A lone tryptophan sits on a loop in the binding site of our target, the HTH iclR-type domain-containing protein from Candidatus Aenigmatarchaeota archaeon. Around it lie charged helical residues and two strands joined by a largely nonpolar loop. Our binder is an 82-residue minibinder. Nothing here has been measured: every structure and every outcome is a computed prediction.

Target sequence: MPRKPDPEKIHKIIRALADNPQGLWVREIARVTGLDKSTVSIYLSRHLKDQIEQSFSVGGLVKVVRLKKR

Starting binder: HGPVFEGKDELLDAIDNGKISEKRVVREFRRAIREVRESEDLERARRVAADVYVALRGLADYSEEFRELYEEIKELYRRLNQ

This is the structural model for those sequences.
């Protein structure tokens, strides 16, 4: 069950992705934001899913995250 | 579920520990680069190229094969985003 999202964490993740329109690995998002990887993963999947896209390229080995285009 | 990597260090650690071979990873990157070159869908080509670029930029110093792949995708990505 997701808890209410922290707006500060949302802002940090969105800013990281906006600064990197080509995309980032989940670990890069965690490093840039200072958030735990597990927190980033939960936020991406539950609170930001409509604002981001995830692609699984390179035979499904690589997950890259970026903001959806407007 | 299969191995999906969320960072360059996780992928490199898996290679170093024998959980996946470098040869297999290189083959998957070559396949993805071929998709970029051969795609008739420009938006798809741009998305796959971006994914490969993001992944390879952190791997380029690991081996000559990853460096060569990185130089190749860097040029493709640049041309697709002109």
């Amino acid at each position: 069950m997701p808890r209410k999202p922290d707006p500060e964490k949302i802002h940090k993740i969105i800013r990281a992705l906006a600064d990197n329109p080509q995309g980032l690995w989940v670990r890069e998002i965690a490093r840039v934001t200072g958030l735990d990887k597990s927190t980033v993963s939960i936020y991406l999947s539950r609170h930001l899913k409509d604002q981001i896209e995830q692609s699984f390229s390179v035979g499904g080995l690589v997950k890259v995250v970026r903001l959806k285009k407007r | 579920h299969g191995p999906v990597f969320e960072g360059k260090d996780e992928l490199l650690d898996a290679i170093d520990n024998g959980k996946i071979s470098e040869k297999r990873v290189v083959r998957e990157f070559r396949r993805a680069i071929r998709e970029v070159r051969e795609s008739e869908d420009l938006e798809r080509a741009r998305r796959v190229a971006a994914d490969v670029y993001v992944a390879l930029r952190g791997l380029a110093d690991y081996s000559e094969e990853f460096r060569e792949l990185y130089e190749e995708i860097k040029e493709l990505y640049r041309r697709l985003n002109q």

Each candidate is made from, and compared with, the best design so far, which we call the reference.

## Candidate 1: position 4

We begin with glutamate in place of Val4, a binder loop residue resting against target Phe56. The predicted classification is affinity-reducing. Glutamate still touches Phe56, but neighbouring binder Phe5 loses its backbone hydrogen bonds to target Leu61 and Lys63. Valine favors an extended backbone, so it may help hold that pairing in place.

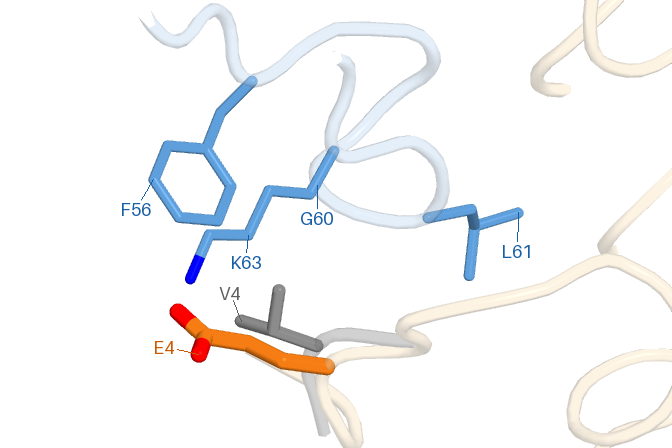
Glutamate (orange) in place of Val4 (gray), with target Phe56, Leu61 and Lys63 in blue. Each close-up shows one of several predicted models, with close polar atoms joined by dashes; a bond that most other predictions lack is treated as absent in the text.

## Candidate 2: positions 7 and 28

Next come serine in place of Gly7, which grazes target Trp25 and Arg27, and phenylalanine in place of binder Glu28, which lies against target Val58, Gly59 and Leu61. Together they are predicted to impair binding severely. No reliable pose emerges, so we have no new contacts to inspect. Either larger side chain could crowd the interface.

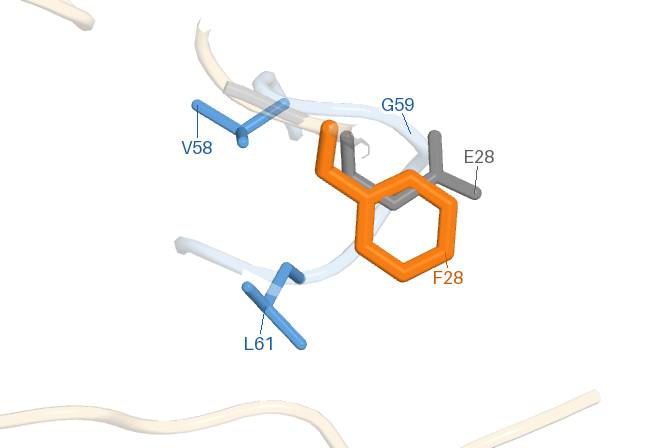
Phenylalanine in place of binder Glu28, with target Val58, Gly59 and Leu61.

## Candidate 3: positions 5 and 8

Consider tyrosine in place of Phe5, whose backbone pairs with target Leu61 and Lys63, and proline in place of Lys8, which hardly reaches target Trp25. This variant is predicted to bind more strongly, and it becomes the reference. Tyrosine keeps the old contacts, while proline settles against Trp25. Proline rings stack well on aromatic faces, a plausible source of the gain, though neither change is tested alone.

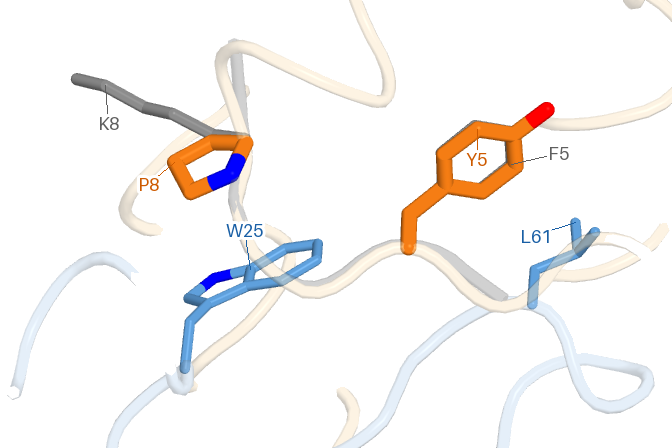
Tyrosine in place of Phe5 and proline in place of Lys8, with target Trp25 and Leu61.

## Candidate 4: positions 52, 54 and 77

Here we have alanine in place of Val54, and isoleucine in place of both Val52 and Tyr77. Val54 nestles among target Gln22, Gly23, Leu24 and Val64, its backbone hydrogen-bonded to Trp25; the other two skim target Val58 and Gln22, respectively. One would expect this variant to bind far more weakly than the reference. Alanine keeps only Gln22 and Gly23, Ile52 still skims Val58, and Ile77 loses contact. An underfilled patch at position 54 is a likely contributor.

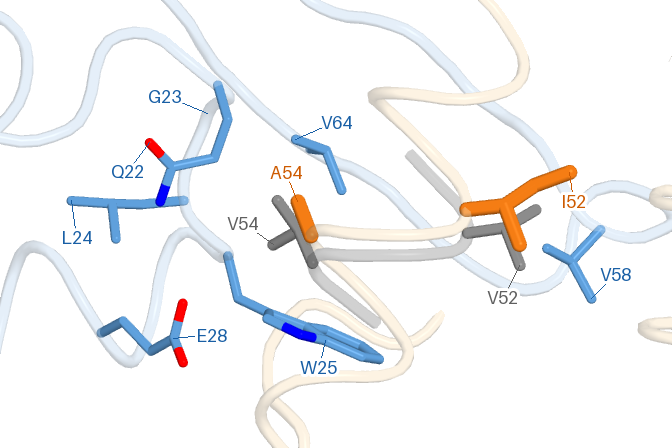
Alanine in place of Val54 and isoleucine in place of Val52, with target Gln22, Leu24, Trp25, Val58 and Val64.

## Candidate 5: position 52

Now take methionine in place of Val52, which only brushes target Val58. The prediction classes this mutant as affinity-reducing. Methionine makes fuller contact with Val58, but binder Tyr5 loses both backbone bonds to the target. The longer side chain may nudge the target's nonpolar loop out of alignment.

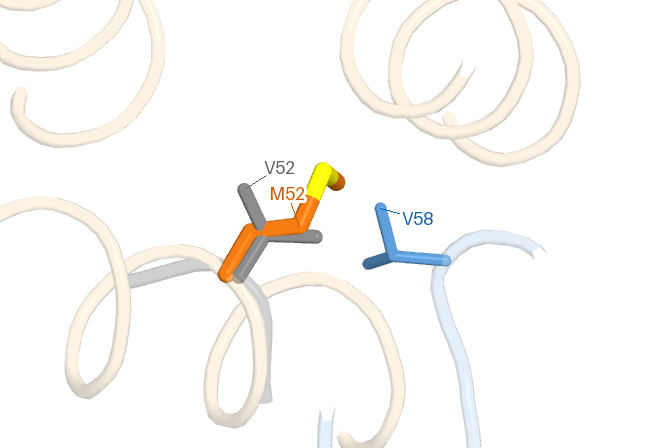
Methionine in place of Val52, with target Val58.

## Candidate 6: positions 47 and 54

This candidate has methionine in place of Arg47, in marginal contact with target Glu53 and Arg66, and arginine in place of Val54, seated by target Leu24 and Val64. The pair is predicted to impair binding greatly. The complex cannot be placed with confidence. A long, charged arginine may not fit where valine does, although the methionine could also matter.

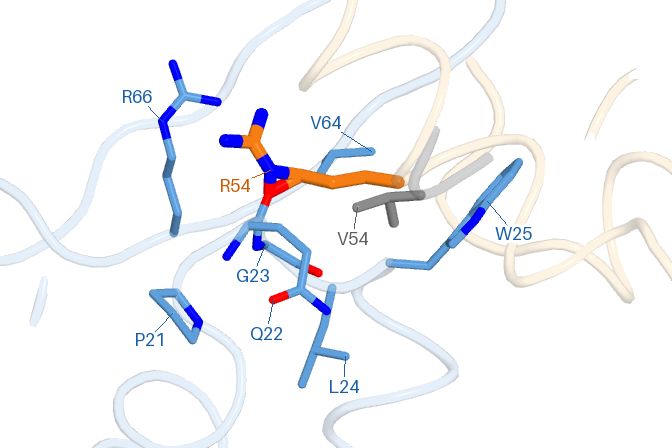
Arginine in place of Val54, with target Gln22, Leu24, Trp25, Val64 and Arg66.

## Candidate 7: positions 7, 10 and 28

Three changes arrive together: phenylalanine in place of Gly7, beside target Trp25; isoleucine in place of Glu10, salt-bridged to target Arg27; and aspartate in place of binder Glu28, on the target's nonpolar loop. As modelled, the variant binds much less strongly. The binder adopts a different pose, with Phe7 against target Trp25, Phe56, Val62 and Val64, Ile10 on Trp25, and Asp28 reaching Val58 and Gly59. Perhaps the original arrangement has no room for the ring.

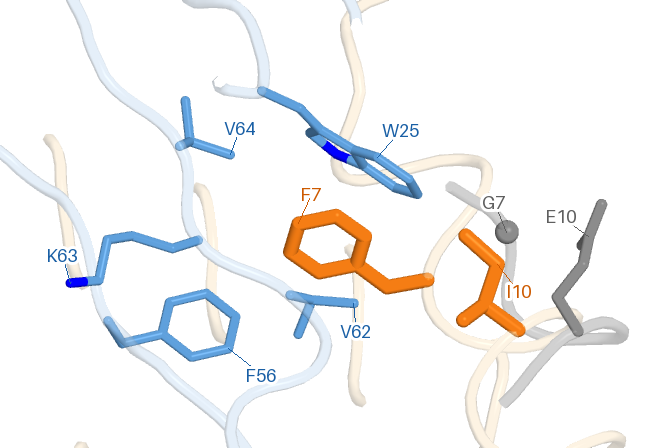
Phenylalanine in place of Gly7 and isoleucine in place of Glu10, the old binder overlaid on the new pose, with target Trp25, Phe56, Val62 and Val64.

## Candidate 8: positions 7, 8 and 24

We have valine in place of Gly7 and isoleucine in place of Pro8, both next to target Trp25, plus lysine in place of binder Arg24, which grazes target Leu61. One would expect much weaker binding than with the reference. No dependable pose is found. Bulk at position 7 or loss of the proline ring might be responsible.

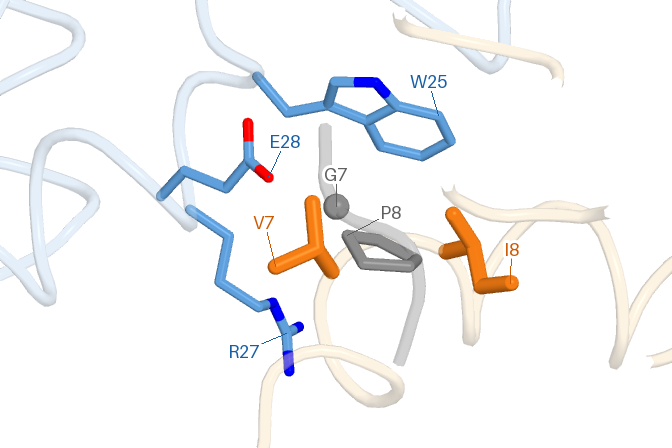
Valine in place of Gly7 and isoleucine in place of Pro8, with target Trp25, Arg27 and Glu28.

## Candidate 9: positions 5 and 7

Phenylalanine returns in place of Tyr5, against target Leu61, with serine in place of Gly7, close to target Trp25 and Arg27. The predicted class is strongly affinity-reducing. Position 5 keeps its contacts and serine now presses on Arg27, so lost contacts do not explain the result. The binder loop may need glycine's small size or backbone freedom.

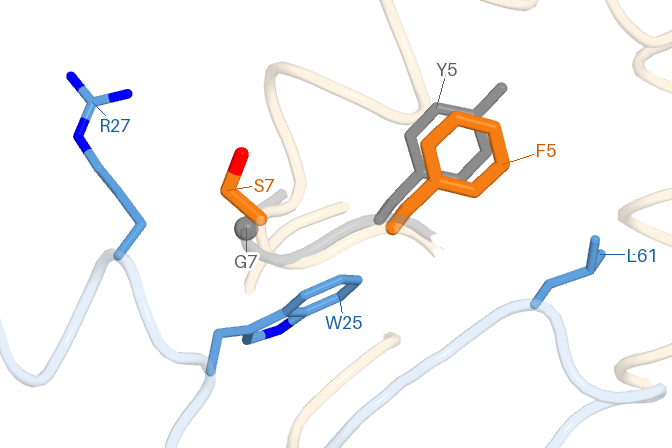
Phenylalanine in place of Tyr5 and serine in place of Gly7, with target Trp25, Arg27 and Leu61.

## Candidate 10: positions 10 and 51

Leucine goes in place of both Glu10 and Asp51. Glu10 pairs with target Arg27, while Asp51 hydrogen-bonds to target Ser55 and Ser57 and forms a salt bridge with Arg66. These changes are predicted to impair binding. Leu10 leans on Arg27, and Leu51 on target Ser55, Phe56, Val64 and Arg66. Nonpolar contact apparently fails to repay the lost hydrogen bonds and charge pairs.

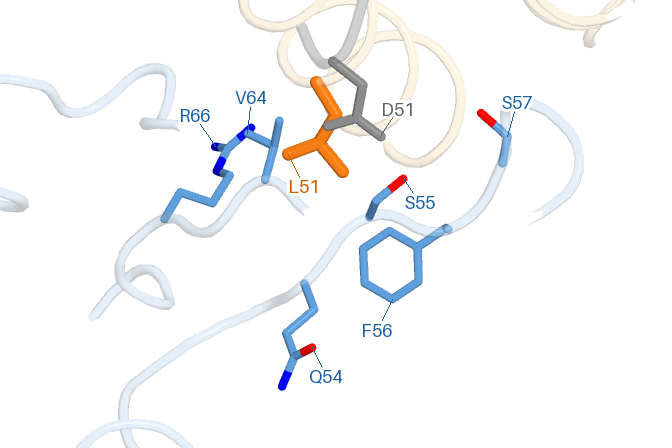
Leucine in place of Asp51, with target Ser55, Phe56, Ser57, Val64 and Arg66.

## Candidate 11: positions 2, 29 and 47

The changes are asparagine in place of Gly2, which has no stable target contact; leucine in place of Phe29, against target Val58; and lysine in place of Arg47, near target Glu53 and Arg66. The variant is predicted to bind more strongly, and all three changes carry forward. Leucine keeps Val58, and the other two touch the target only lightly. Binder Val48 now meets target Ser57, and binder Asp51 gains a hydrogen bond to that serine's backbone. The binder's third helix may sit better, but we cannot credit any one change.

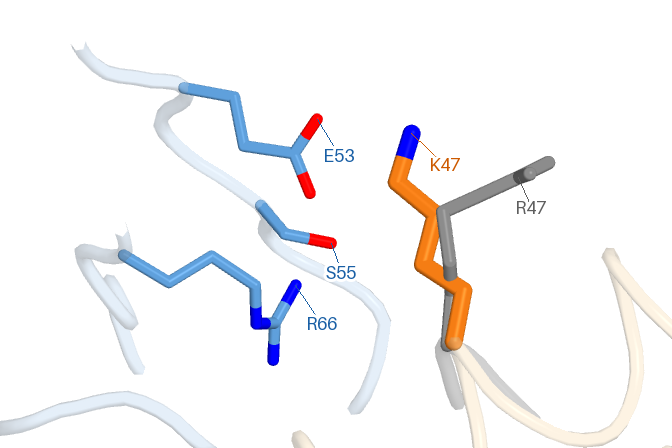
Lysine in place of Arg47, with target Glu53, Ser55 and Arg66.

## Candidate 12: position 10

Glutamine in place of Glu10 removes the charge that pairs with target Arg27. One would expect this variant to bind about as tightly as the reference, which we keep. Glutamine scarcely touches Arg27, but binder Asp9 takes over the salt bridge, which may compensate.

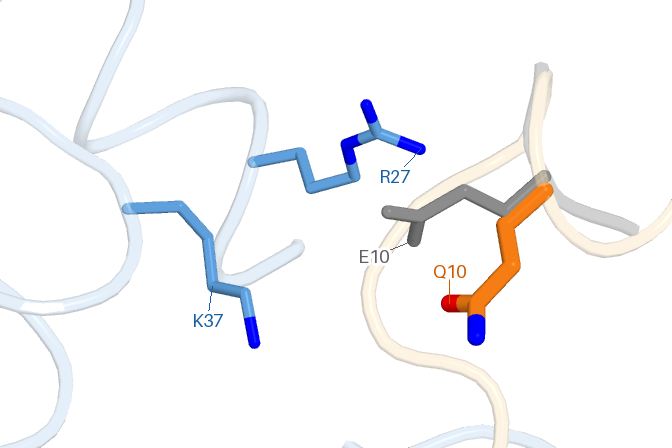
Glutamine in place of Glu10, with target Arg27 and Lys37.

## Candidate 13: position 51

Glutamate in place of Asp51 lengthens the side chain that engages target Ser55, Ser57, Val64 and Arg66. The computed classification is strongly affinity-reducing. Glutamate retains the salt bridge and hydrogen bonds to both serines, but loses Val64 and the bond to Ser57's backbone. Since charge is unchanged, we infer that aspartate's shorter reach matters.

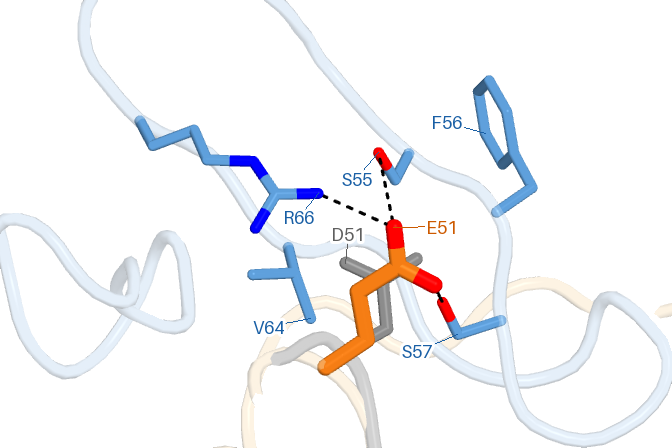
Glutamate in place of Asp51, with target Ser55, Ser57, Val64 and Arg66.

## Candidate 14: positions 4 and 6

Leucine goes in place of both Val4, against target Phe56 and Lys63, and Glu6, which bridges target Lys37 and Lys63 and pairs its backbone with Val26 and Arg27. The combination is expected to impair binding. Leu4 adds target Val62 and Leu6 keeps the backbone pairing, but both salt bridges vanish, as does binder Tyr5's bond to Lys63. The two lysines seem to favor an acidic partner.

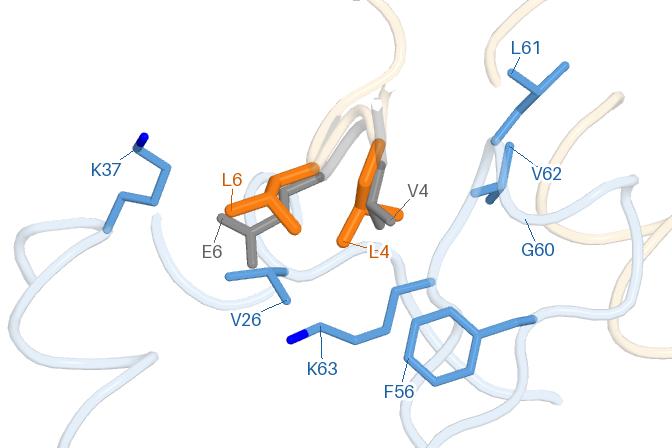
Leucine in place of both Glu6 and Val4, with target Val26, Lys37, Phe56 and Lys63.

## Candidate 15: positions 20, 28 and 53

Consider glycine in place of Ile20, which touches target Leu61; leucine in place of binder Glu28, on the same target loop; and lysine in place of Tyr53, against target Gln22. The variant is computed to bind far less strongly. Leucine preserves the loop contacts, but positions 20 and 53 disengage, and binder Asp51 loses its bond to target Ser57's backbone. Removing two peripheral supports may loosen the whole interface.

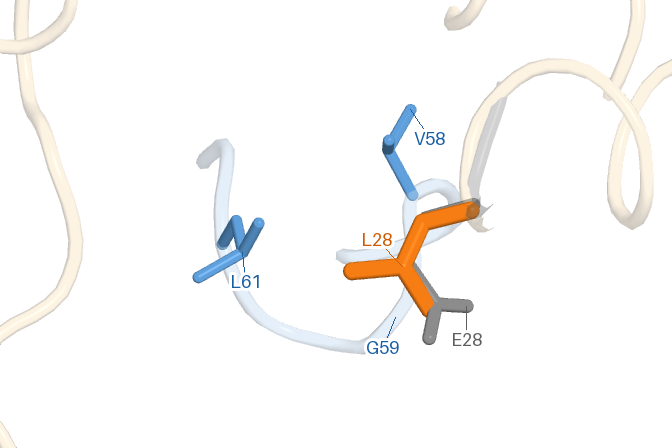
Leucine in place of binder Glu28, with target Val58, Gly59 and Leu61.

## Candidate 16: positions 28 and 32

Leucine again goes in place of binder Glu28, against target Val58, Gly59 and Leu61, now with threonine in place of Ala32, which skims target Ser57. One would expect weaker binding than with the reference. Leucine keeps those three contacts and threonine adds only glancing ones, while binder Tyr5 loses its bond to target Lys63 and binder Val48 leaves Ser57. The branched side chains may displace the target loop.

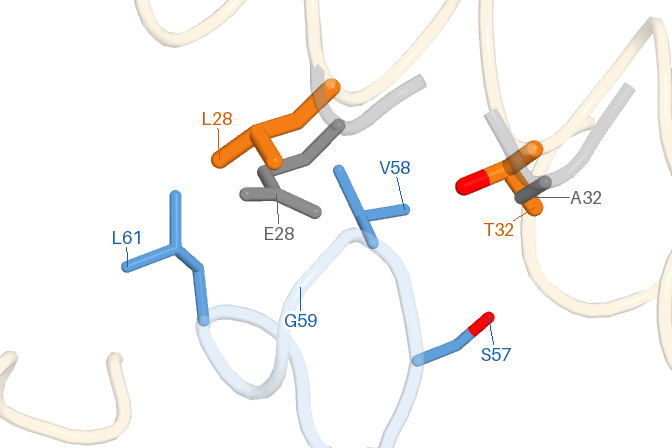
Leucine in place of binder Glu28 and threonine in place of Ala32, with target Ser57, Val58, Gly59 and Leu61.

## Candidate 17: positions 48 and 51

Here glutamine in place of Val48 accompanies glutamate in place of Asp51; both old residues touch target Ser57. This mutant is predicted to be affinity-reducing. Glutamine makes no lasting contact, and glutamate lacks the hydrogen bonds to Ser57 and the bridge to target Arg66, again suggesting excess length. The contacts do not explain why the predicted loss is smaller than with glutamate alone.

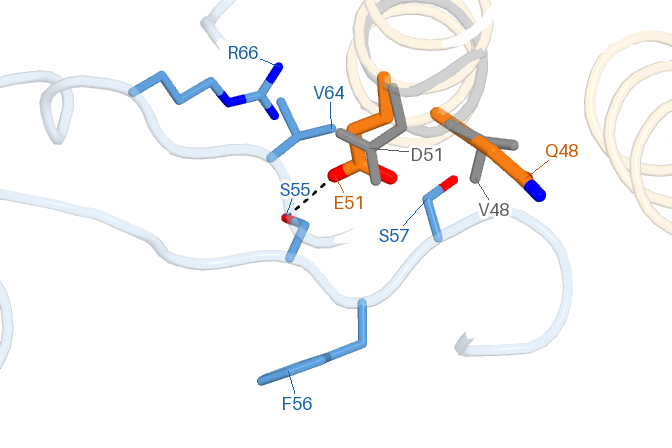
Glutamate in place of Asp51 and glutamine in place of Val48, with target Ser55, Ser57 and Arg66.

## Candidate 18: position 9

Now take glutamate in place of Asp9, a residue of the binder's first helix with no consistent target contact. The change is predicted to improve binding, and it joins the reference. Glutamate forms a salt bridge with target Arg31, and binder Glu6 gains a hydrogen bond to target Ser41. Here the extra methylene group seems to bring the charge within reach.

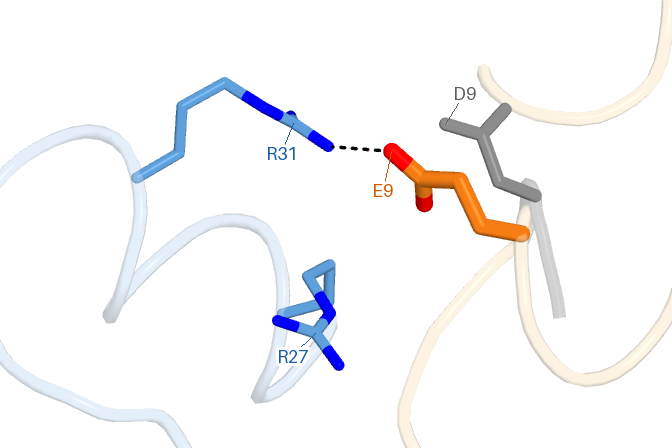
Glutamate in place of Asp9, with target Arg27 and Arg31.

## Candidate 19: positions 7 and 10

We have serine in place of Gly7, near target Trp25 and Arg27, and aspartate in place of Glu10, the partner of Arg27. The variant is predicted to bind much less strongly. Serine contacts Arg27, aspartate switches to target Lys37, and binder Glu6 loses its bond to target Ser41. Crowding at position 7 is again plausible, though the shorter acid may contribute.

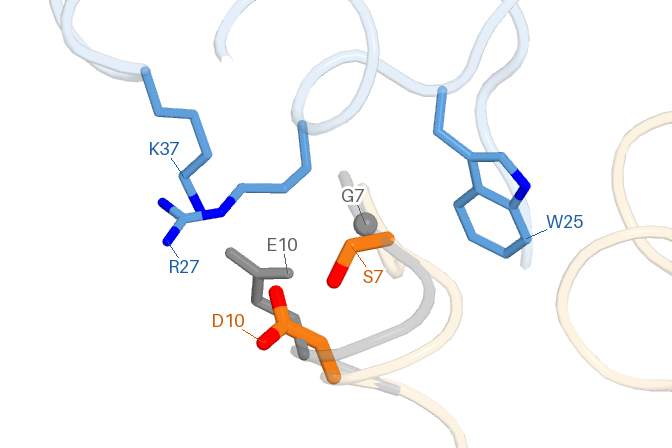
Serine in place of Gly7 and aspartate in place of Glu10, with target Trp25, Arg27 and Lys37.

## What this target wants from a binder

The best design is candidate 18, which also carries the changes of candidates 3 and 11. It is predicted to bind far better than the starting binder, and its interface is modelled with confidence.

Final binder: HNPVYEGPEELLDAIDNGKISEKRVVRELRRAIREVRESEDLERARKVAADVYVALRGLADYSEEFRELYEEIKELYRRLNQ

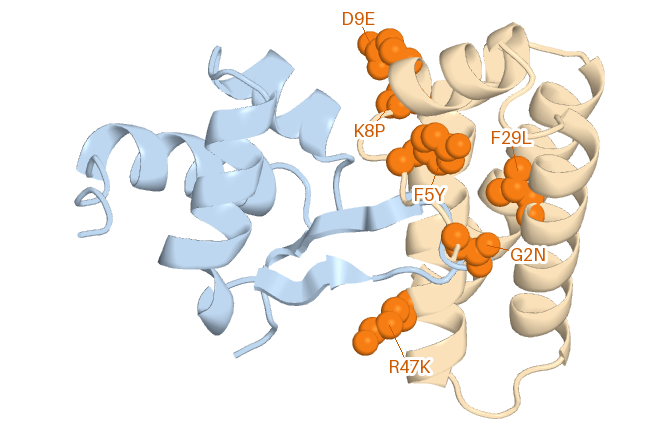
The final complex, with the target pale blue, the binder pale orange and side chains that differ from the start as orange spheres.

The predictions favor a binder loop whose backbone pairs with target Leu61 and Lys63 through position 5, and with target Val26 and Arg27 through position 6. They favor valine at 4, glutamate at 6 between two target lysines, glycine at 7, and proline at 8 against target Trp25. Glutamate at 9 reaches target Arg31, whereas the charge at 10 appears dispensable when a neighbouring acid can stand in.

On the binder's third helix, the preference is for a short acid at 51, serving target Ser55, Ser57 and Arg66, and a medium-sized nonpolar residue at 54. Binder Ile20, Glu28 and Leu29 cover the target's nonpolar loop, and Tyr53 rests on target Gln22.

The predictions argue against lengthening Asp51 and against changes that disturb the backbone pairing at position 5, even when they add nonpolar contact. Every candidate that replaces Gly7 or Val54 also fares far worse, although always with other changes present, so the predictions favor keeping both.